# An antibody Fv against an Anaerolineae pyruvate:ferredoxin oxidoreductase core domain-containing protein

Target sequence: MDEVEGAEIGIIAFGTTRFAIEEARDRLAADGVKTSFMRLRALPVNDAVRDFVARYKRVYVIEMNRDGQMHAILQTEVPELATRLVSLAFLDGMPLTARWVVEAIDSN

Starting Fv, with heavy chain (HC) and light chain (LC) each numbered sequentially: VH: QVQLQHSGGGLEQPGGSLRISCAASGFDFSNYGMSWVRQAPGKGLQWVSTIKAVGSITHYADSVRGRFTVSRDTSKNMVYLQMNSLRVEDTALYYCVKVNFGLGFWGQGTLVTVSS VL: DIQMTQSPATLSVSPGETVTLSCRASQSIFSFLAWYRHKAGQAPMILVSGDSGRASGAPARFSGSGYGTEFTLTITSLQSEDFAVYYCLQDFTSKQTFGQGTKVEVK

Predicted complex (target, then binder):
Amino acid sequence: MDEVEGAEIGIIAFGTTRFAIEEARDRLAADGVKTSFMRLRALPVNDAVRDFVARYKRVYVIEMNRDGQMHAILQTEVPELATRLVSLAFLDGMPLTARWVVEAIDSN
Amino acid sequence: QVQLQHSGGGLEQPGGSLRISCAASGFDFSNYGMSWVRQAPGKGLQWVSTIKAVGSITHYADSVRGRFTVSRDTSKNMVYLQMNSLRVEDTALYYCVKVNFGLGFWGQGTLVTVSS
Amino acid sequence: DIQMTQSPATLSVSPGETVTLSCRASQSIFSFLAWYRHKAGQAPMILVSGDSGRASGAPARFSGSGYGTEFTLTITSLQSEDFAVYYCLQDFTSKQTFGQGTKVEVK
């Protein structure tokens, strides 16, 4: 978990896509957009995840599953904060890129 | 099928004002940032300005900041560049560009000439 | 600001040759670099993006390489439409910057 003071945006990612997200966060920070980051490693969702979602105005859920399964699980686990969760599901079979992450966040 | 159609170029005097426009079609305009890039005669490409999909977020090159204003109208699929306090060095072909993994799709440009 | 330096300034080559163009950033831009071909009288065309590979619609003869500060564009089997000016662009910062261009001209 990488919490950045003054960030209004959180990013939750599941799995191994760390490098693309780290580059995207550096790019966003170069534009003055601070982000906090949590890598979700296992289920079930714990209190640390709930506390993370509660800290930010928007939380982008980045996953390699086009059906948004991790986003759906999080909506069930944190129903009172579900409107903060934004699904960013990347297409199967392609590596996640930093530009995709930046553009997806810029569009949502 | 992406199209970026320019309008509003022309001749103006130093200190004058001009607005150039770009009409977008063939994609979901509200989801993409738009940029202006210019090329002065005999020179290379110069980034001028970007407006993000969230239209309140804008960025400008130092050479135009305070003089140029980029804006967008999502209901009309339009992006605008309002150019005030024009200088001779603003003479260029101005390209409207759809942002998509960098400066992805470019219009054909509109010529702005600033001379006394 | 991040300065982008292209080399060579001009390259004189024959059709069918393979060429390599260089672009250097004044600081790390990670993978946030793109290459453009600009033929006179036409709009610039994106060819490759550093982290996304060859752009949709760009010919397969174009490939990009590099990370951090040093980047190259390779054009295999140069075609008539490839005699043009090539630009690199950093978009790591909101103040995007182009290199000064490399002119590829017929020998």
């Amino acid at each position: 978990m990488d919490e950045v003071e003054g960030a209004e945006i959180g990013i939750i990612a599941f799995g191994t896509t760390r490098f693309a997200i780290e580059e995207a966060r550096d790019r966003l920070a170069a534009d003055g957009v601070k982000t906090s980051f949590m890598r979700l490693r296992a289920l079930p969702v714990n209190d640390a995840v709930r506390d993370f979602v509660a800290r930010y105005k928007r939380v982008y859920v980045i996953e390699m599953n086009r059906d948004g399964q991790m986003h759906a699980i999080l909506q069930t686990e944190v129903p009172e904060l579900a409107t903060r969760l934004v699904s960013l599901a990347f297409l199967d079979g392609m590596p996640l890129t930093a530009r995709w992450v930046v553009e997806a966040i810029d569009s949502n | 099928q992406v199209q970026l159609q320019h309008s509003g170029g022309g001749l103006e005097q130093p200190g004058g004002s001009l607005r150039i426009s770009c009409a977008a079609s063939g994609f979901d305009f509200s989801n993409y940032g738009m940029s202006w890039v210019r090329q002065a005669p005999g020179k290379g490409l110069q980034w001028v300005s970007t407006i993000k999909a969230v239209g309140s977020i804008t960025h400008y090159a130092d050479s135009v900041r305070g003089r140029f204003t980029v804006s967008r109208d999502t209901s009309k699929n339009m992006v605008y560049l309002q150019m005030n306090s024009l200088r001779v060095e603003d003479t260029a072909l101005y390209y409207c560009v759809k942002v998509n993994f960098g400066l992805g799709f470019w219009g054909q440009g509109t010529l702005v000439t600033v001379s006394s | 600001d991040i300065q982008m330096t292209q080399s060579p300034a001009t390259l004189s080559v024959s059709p069918g040759e393979t060429v390599t163009l260089s672009c250097r950033a004044s600081q790390s831009i990670f993978s946030f670099l793109a290459w453009y071909r600009h033929k006179a009288g036409q709009a610039p065309m994106i060819l490759v993006s550093g982290d996304s590979g060859r752009a949709s619609g760009a010919p397969a003869r174009f490939s990009g390489s590099g990370y951090g500060t040093e980047f190259t564009l390779t054009i295999t089997s140069l075609q008539s439409e490839d005699f043009a000016v090539y630009y690199c662009l950093q978009d790591f910062t909101s103040k995007q910057t182009f290199g000064q261009g490399t002119k590829v001209e017929v020998k």

All structures and binding effects described here come from computation, not experiment.

## CDR-L1, CDR-H1 and other sites

The first variant combines HC H59T in CDR-H2 with LC F32S/S49Q in CDR-L1 and the framework. The starting design has no reliable pose, so the old residues have no assignable contacts. The variant ranks worse. It too lacks a reliable pose, leaving no contacts to explain the result, and the start remains the incumbent, the best design so far.

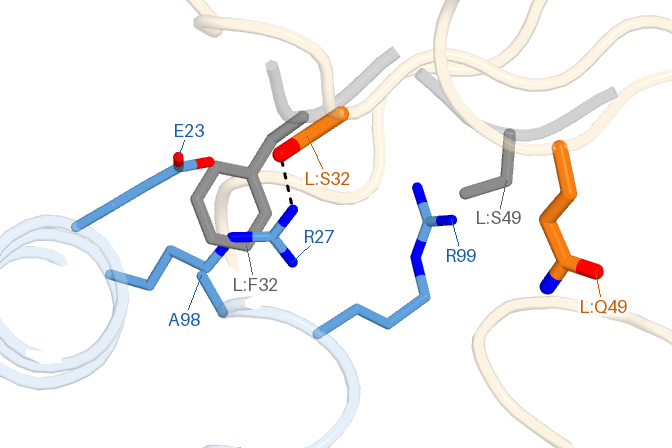
LC F32S/S49Q with target E23, R27, A98 and R99, showing old side chains in gray, new ones in orange and target residues in blue. The close-ups each come from a single predicted structure, whose polar contacts are dashed; only those that persist from model to model count as bonds in the text.

HC N31R/Y32H/I57V changes two CDR-H1 residues and one in CDR-H2, again with no known contacts. Computed binding goes up, and all three edits enter the incumbent. A pose emerges in which HC R31 makes a backbone hydrogen bond to target S107, while HC H32 and V57 have no consistent target contact. This variant alone cannot apportion the credit.

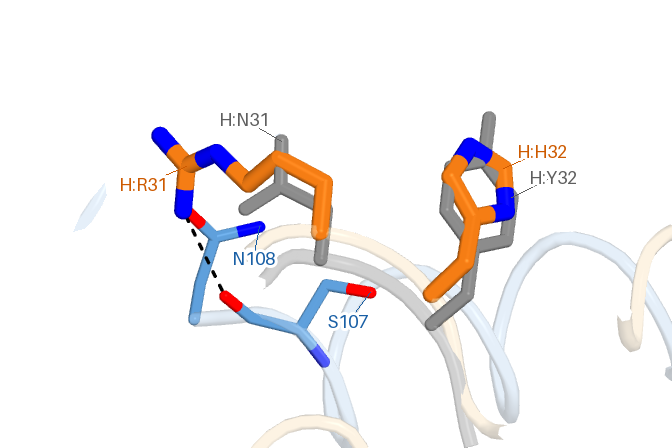
HC N31R/Y32H with target S107 and N108.

HC H32Y restores the original tyrosine at a position that makes no lasting contact. Predicted binding is much weaker, and the pose becomes uncertain. Histidine therefore matters in this background, although contacts do not show why. It may help shape the neighboring loops.

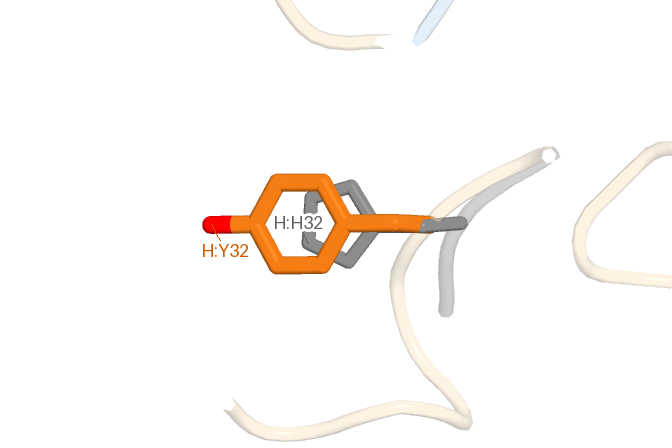
HC H32Y, with no target residue near enough to draw.

## CDR-H3 and the light-chain loops around target R99

HC F101E replaces a CDR-H3 phenylalanine that lies against target R99 and W100 and makes a backbone hydrogen bond to target E103. The edit is predicted to be beneficial and is carried forward. Glutamate keeps the backbone bond and gives up the packing. Its charge may suit the vicinity of target R99, but no salt bridge appears, so the gain is not fully explained.

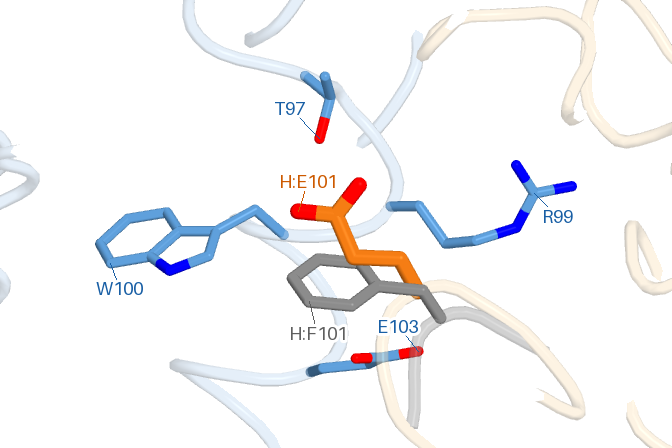
HC F101E with target T97, R99, W100 and E103.

LC D51S changes a CDR-L2 aspartate that rests against target T97, hydrogen-bonds to the backbone of target A98 and R99, and forms a salt bridge with that arginine. Computed binding goes down. Serine holds no stable contact, and both HC V99's packing on target E103 and LC S49's hydrogen bond to target R99 disappear. It probably lacks the reach and charge to replace the carboxylate.

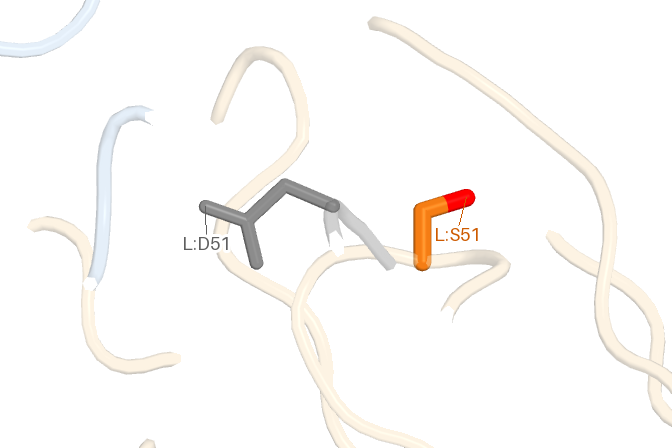
LC D51S, with the old binder superimposed on the new pose and no target residue near enough to draw.

Next comes HC R31K with LC F32V/F92R. HC R31 only grazes target S107 and N108 in this incumbent. LC F32 in CDR-L1 sits against target E23, R27, A98, R99 and V102. LC F92 in CDR-L3 covers target D26, R27 and A30, with a backbone hydrogen bond to R27. The combination ranks far worse and has no dependable pose. Removing two well-packed rings is a plausible cause, though the three effects cannot be separated.

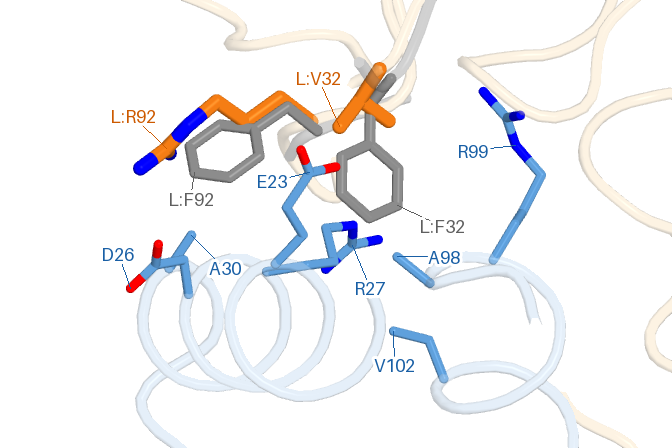
LC F32V/F92R overlaid on the earlier pose, with target E23, D26, R27, A30, A98, R99 and V102.

LC D91K reverses the charge of a CDR-L3 residue that has a salt bridge with target R99 and a backbone hydrogen bond to target R27. The edit is predicted to be highly deleterious, and no credible pose remains. Lysine would bring positive charge near two arginines, likely turning attraction into repulsion.

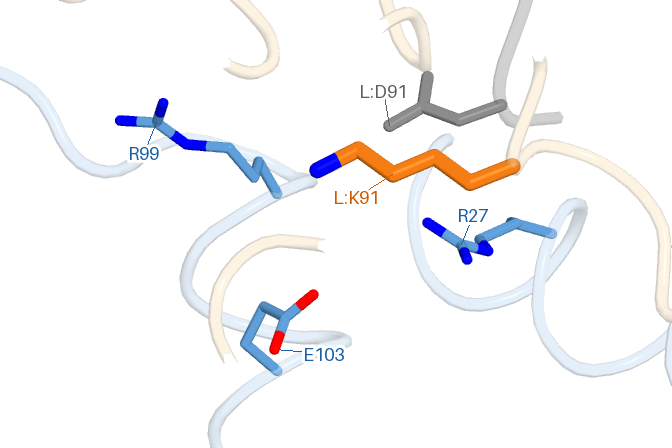
LC D91K with target R27, R99 and E103.

LC F32I/L33P/T93V alters the broadly packed LC F32 and two lightly engaged residues: LC L33 brushes target R99, and LC T93 brushes target R27 and D31. Predicted binding is far weaker, with no settled pose. Isoleucine cannot reproduce a flat ring and proline may distort CDR-L1, but no single edit can be blamed.

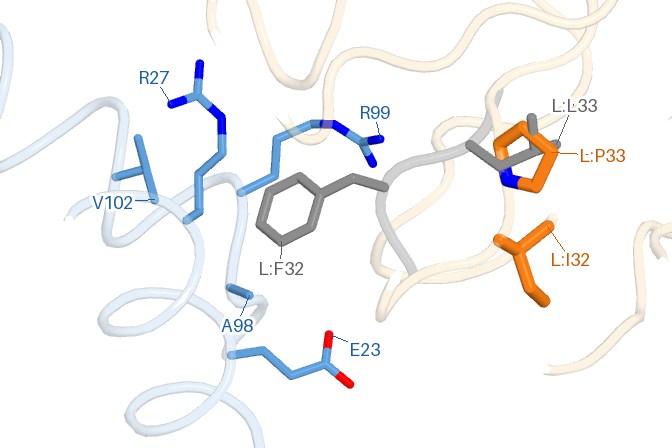
LC F32I/L33P overlaid on the earlier pose, with target E23, R27, A98, R99 and V102.

LC G50L adds a side chain to a CDR-L2 glycine that makes only marginal contact with target R99. This variant ranks worse. Leucine's contact is just as marginal, and framework residue LC Y67 no longer packs against target F19. The extra bulk may shift the light chain without adding useful contact.

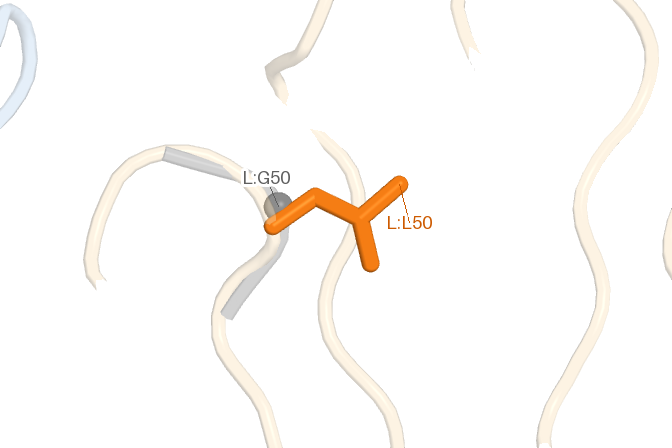
LC G50L, with no target residue near enough to draw.

HC V99K/E101N is paired with LC S94R. In CDR-H3, HC V99 lies against target E103 and HC E101 makes a backbone hydrogen bond to it. In CDR-L3, LC S94 hydrogen-bonds to target D31. Computed binding falls sharply, and the pose is no longer trustworthy. Although the new positive charges replace residues facing acidic partners, the long side chains may not fit. Losing the glutamate could also contribute.

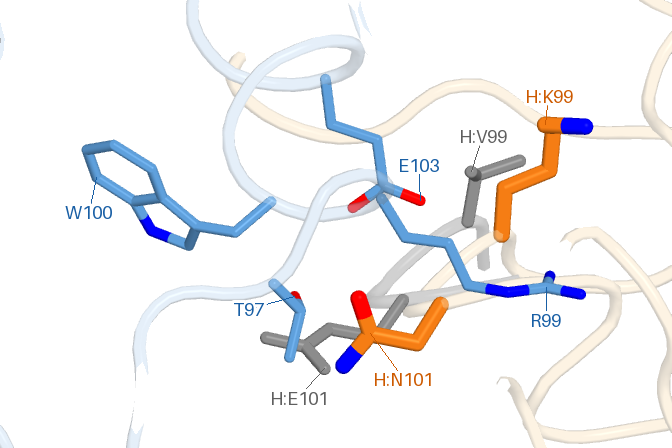
HC V99K/E101N with target T97, R99, W100 and E103.

## The light chain along the target's E23 helix

LC S31K replaces a CDR-L1 serine that hydrogen-bonds to target E23. The edit is predicted to be harmful. Lysine forms no salt bridge with that glutamate and merely skims target R99, while LC Y67 loses its packing on target F19. The geometry here seems to suit a short hydroxyl side chain better than a long cation.

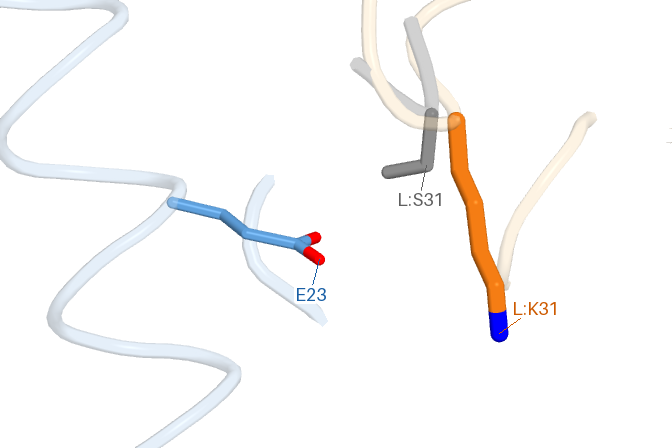
LC S31K with target E23.

LC F32D puts a carboxylate in place of the ring that contacts target E23, R27, A98, R99 and V102. Predicted binding is much weaker, and the pose is unresolved. This single edit supports a need for broad nonpolar packing, which aspartate cannot supply even with arginines nearby. That reading also fits the earlier serine, valine and isoleucine variants.

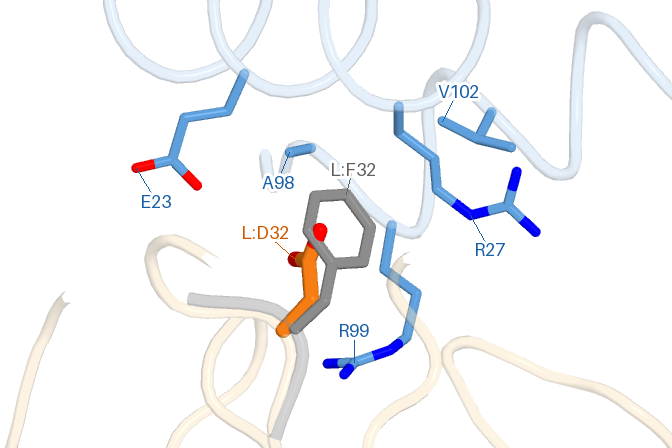
LC F32D overlaid on the earlier pose, with target E23, R27, A98, R99 and V102.

LC F92L exchanges the ring lying against target D26, R27 and A30 for a branched hydrophobic group. It ranks far worse and yields no reliable pose. Hydrophobicity alone appears insufficient, perhaps because a flat ring covers this helix surface better.

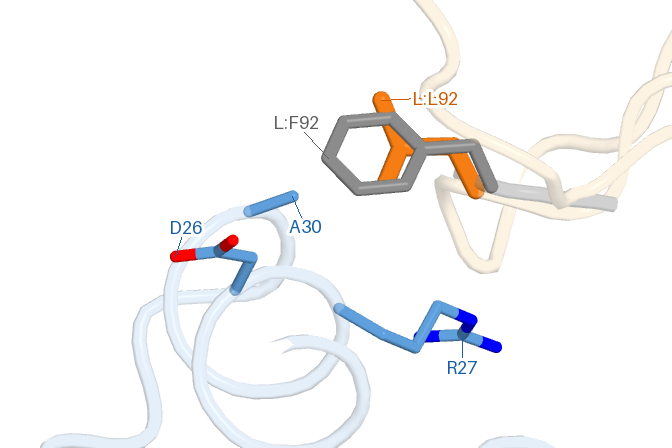
LC F92L with target D26, R27 and A30.

LC F30K changes a CDR-L1 phenylalanine that rests against target E23 and D26. Computed binding goes up strongly, and the variant becomes the incumbent. Lysine retains the packing and forms salt bridges with both acids. LC S31 gains a backbone hydrogen bond to target E23, although LC S49 loses its bond to target R99. Lysine probably succeeds because its hydrocarbon stem packs while its tip meets two charges that the ring could not complement.

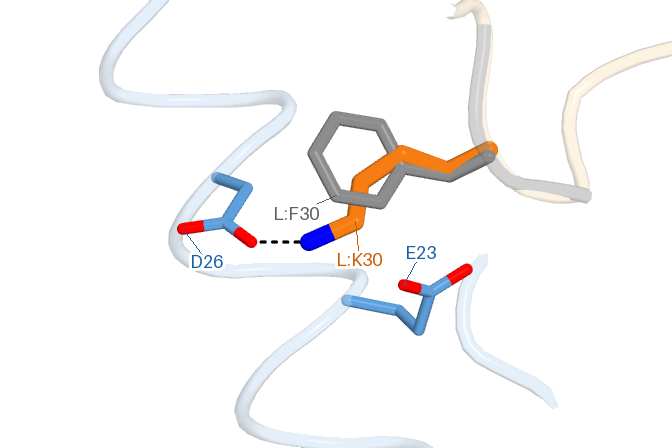
LC F30K with target E23 and D26.

## The target's C-terminal end and the CDR3 loops

HC R31N is combined with LC S52E/Q96K. HC R31 has a backbone hydrogen bond to target S107, LC S52 in CDR-L2 grazes target T97, and LC Q96 in CDR-L3 has no persistent contact. The set is predicted to be very harmful. HC N31 only brushes target S107, LC E52 makes no stable contact, and LC K96 sits near the like-charged target R27. LC S49 regains its bond to target R99, but HC V54 loses its packing on target S107, and LC D51 lets go of target T97 and A98. Both repulsion and the lost contacts may contribute.

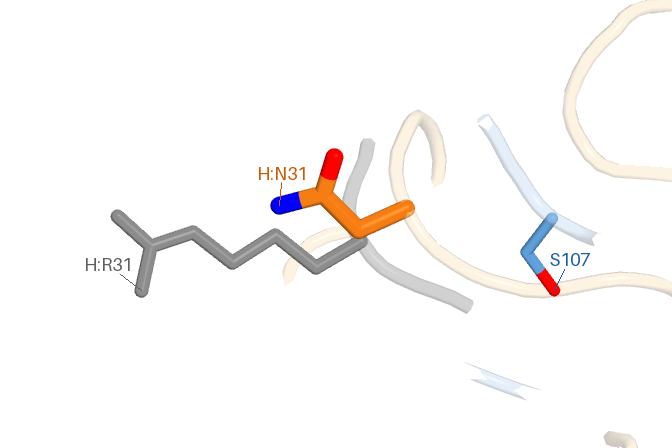
HC R31N with target S107.

HC R31D/V54L with LC F92P affects both ends of the interface. HC R31 bonds to target S107, HC V54 in CDR-H2 packs against target S107 and N108, and LC F92 covers target D26, R27 and A30. Predicted binding is far weaker, with no convincing pose. Proline removes the ring and constrains the backbone at a hydrogen-bonding position, but the HC edits may share the blame.

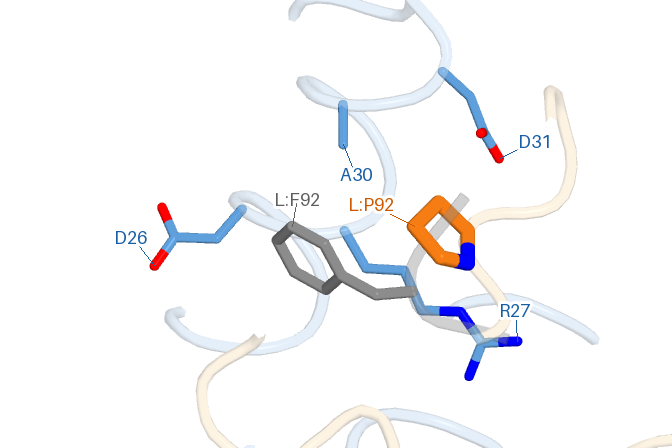
LC F92P with target D26, R27, A30 and D31.

LC F92L is now tested alongside the incumbent's LC K30, again replacing the ring against target D26, R27 and A30. Computed binding goes down. This time a pose survives, in which leucine keeps the backbone bond to target R27 but loses the packing. LC L33 gains a backbone bond to target R99. However, HC R31 loses its bond to target S107, LC K30 its salt bridge with target E23, and LC F32 its contact with target V102. The ring appears to help seat the whole Fv.

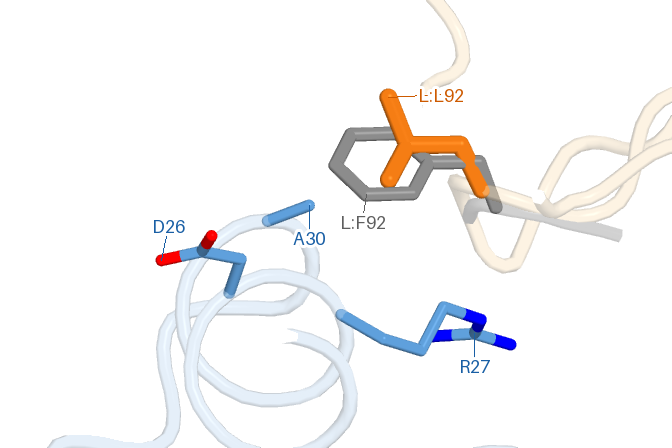
LC F92L with target D26, R27 and A30.

HC K52H/E101Y comes with LC T93L. HC K52 in CDR-H2 packs against target D106 and forms a salt bridge with it. HC E101 now hydrogen-bonds to target T97 besides its backbone bond to target E103, and LC T93 lightly contacts target R27, A30 and D31. The variant ranks worse. HC H52 keeps the packing without the salt bridge, HC Y101 trades the T97 bond for packing on target W100, and LC L93 settles against target A30. The added packing apparently fails to offset the lost polar interactions.

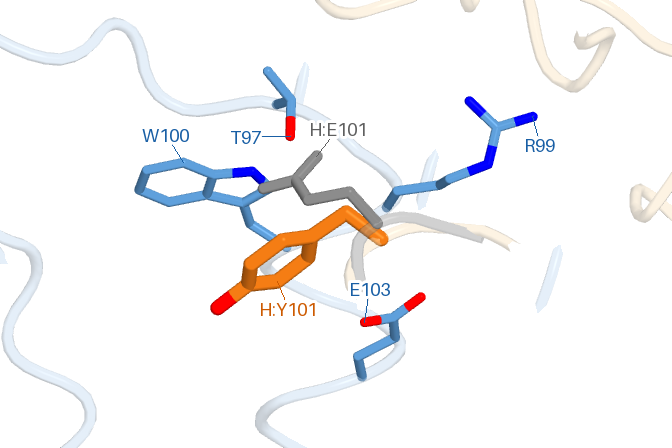
HC E101Y with target T97, R99, W100 and E103.

## The whole interface

The best design carries HC N31R/Y32H/I57V/F101E and LC F30K. It ranks far better than the start, and its interface is predicted with moderate confidence.

Final sequence: VH: QVQLQHSGGGLEQPGGSLRISCAASGFDFSRHGMSWVRQAPGKGLQWVSTIKAVGSVTHYADSVRGRFTVSRDTSKNMVYLQMNSLRVEDTALYYCVKVNEGLGFWGQGTLVTVSS VL: DIQMTQSPATLSVSPGETVTLSCRASQSIKSFLAWYRHKAGQAPMILVSGDSGRASGAPARFSGSGYGTEFTLTITSLQSEDFAVYYCLQDFTSKQTFGQGTKVEVK

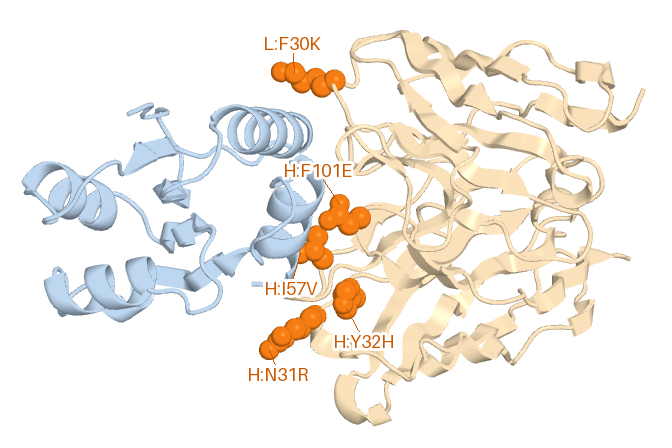
The final complex, with the target in pale blue, the binder in pale orange and side chains that differ from the start as orange spheres.

The predictions favor two aromatic anchors: LC F32 between the target helices bearing R27 and R99, and LC F92 against target D26, R27 and A30. Around them, they favor LC K30 at target E23 and D26, LC D91 at target R99, and LC D51 at the backbone of target A98. A small polar residue suits LC 31, and glycine is preferred to leucine at LC 50.

On the heavy chain, the predictions favor glutamate over phenylalanine at HC 101 and histidine over tyrosine at HC 32. HC K52 pairs with target D106, HC R31 and V54 meet target S107, HC V99 packs against target E103, and LC S94 bonds to target D31, though none of these was tested alone.

The computed results argue against replacing either aromatic anchor with a smaller residue, removing the light-chain carboxylates, or placing positive charge near target R27 and R99. Added charge is predicted to help most where the side chain can reach its partners while preserving the existing packing.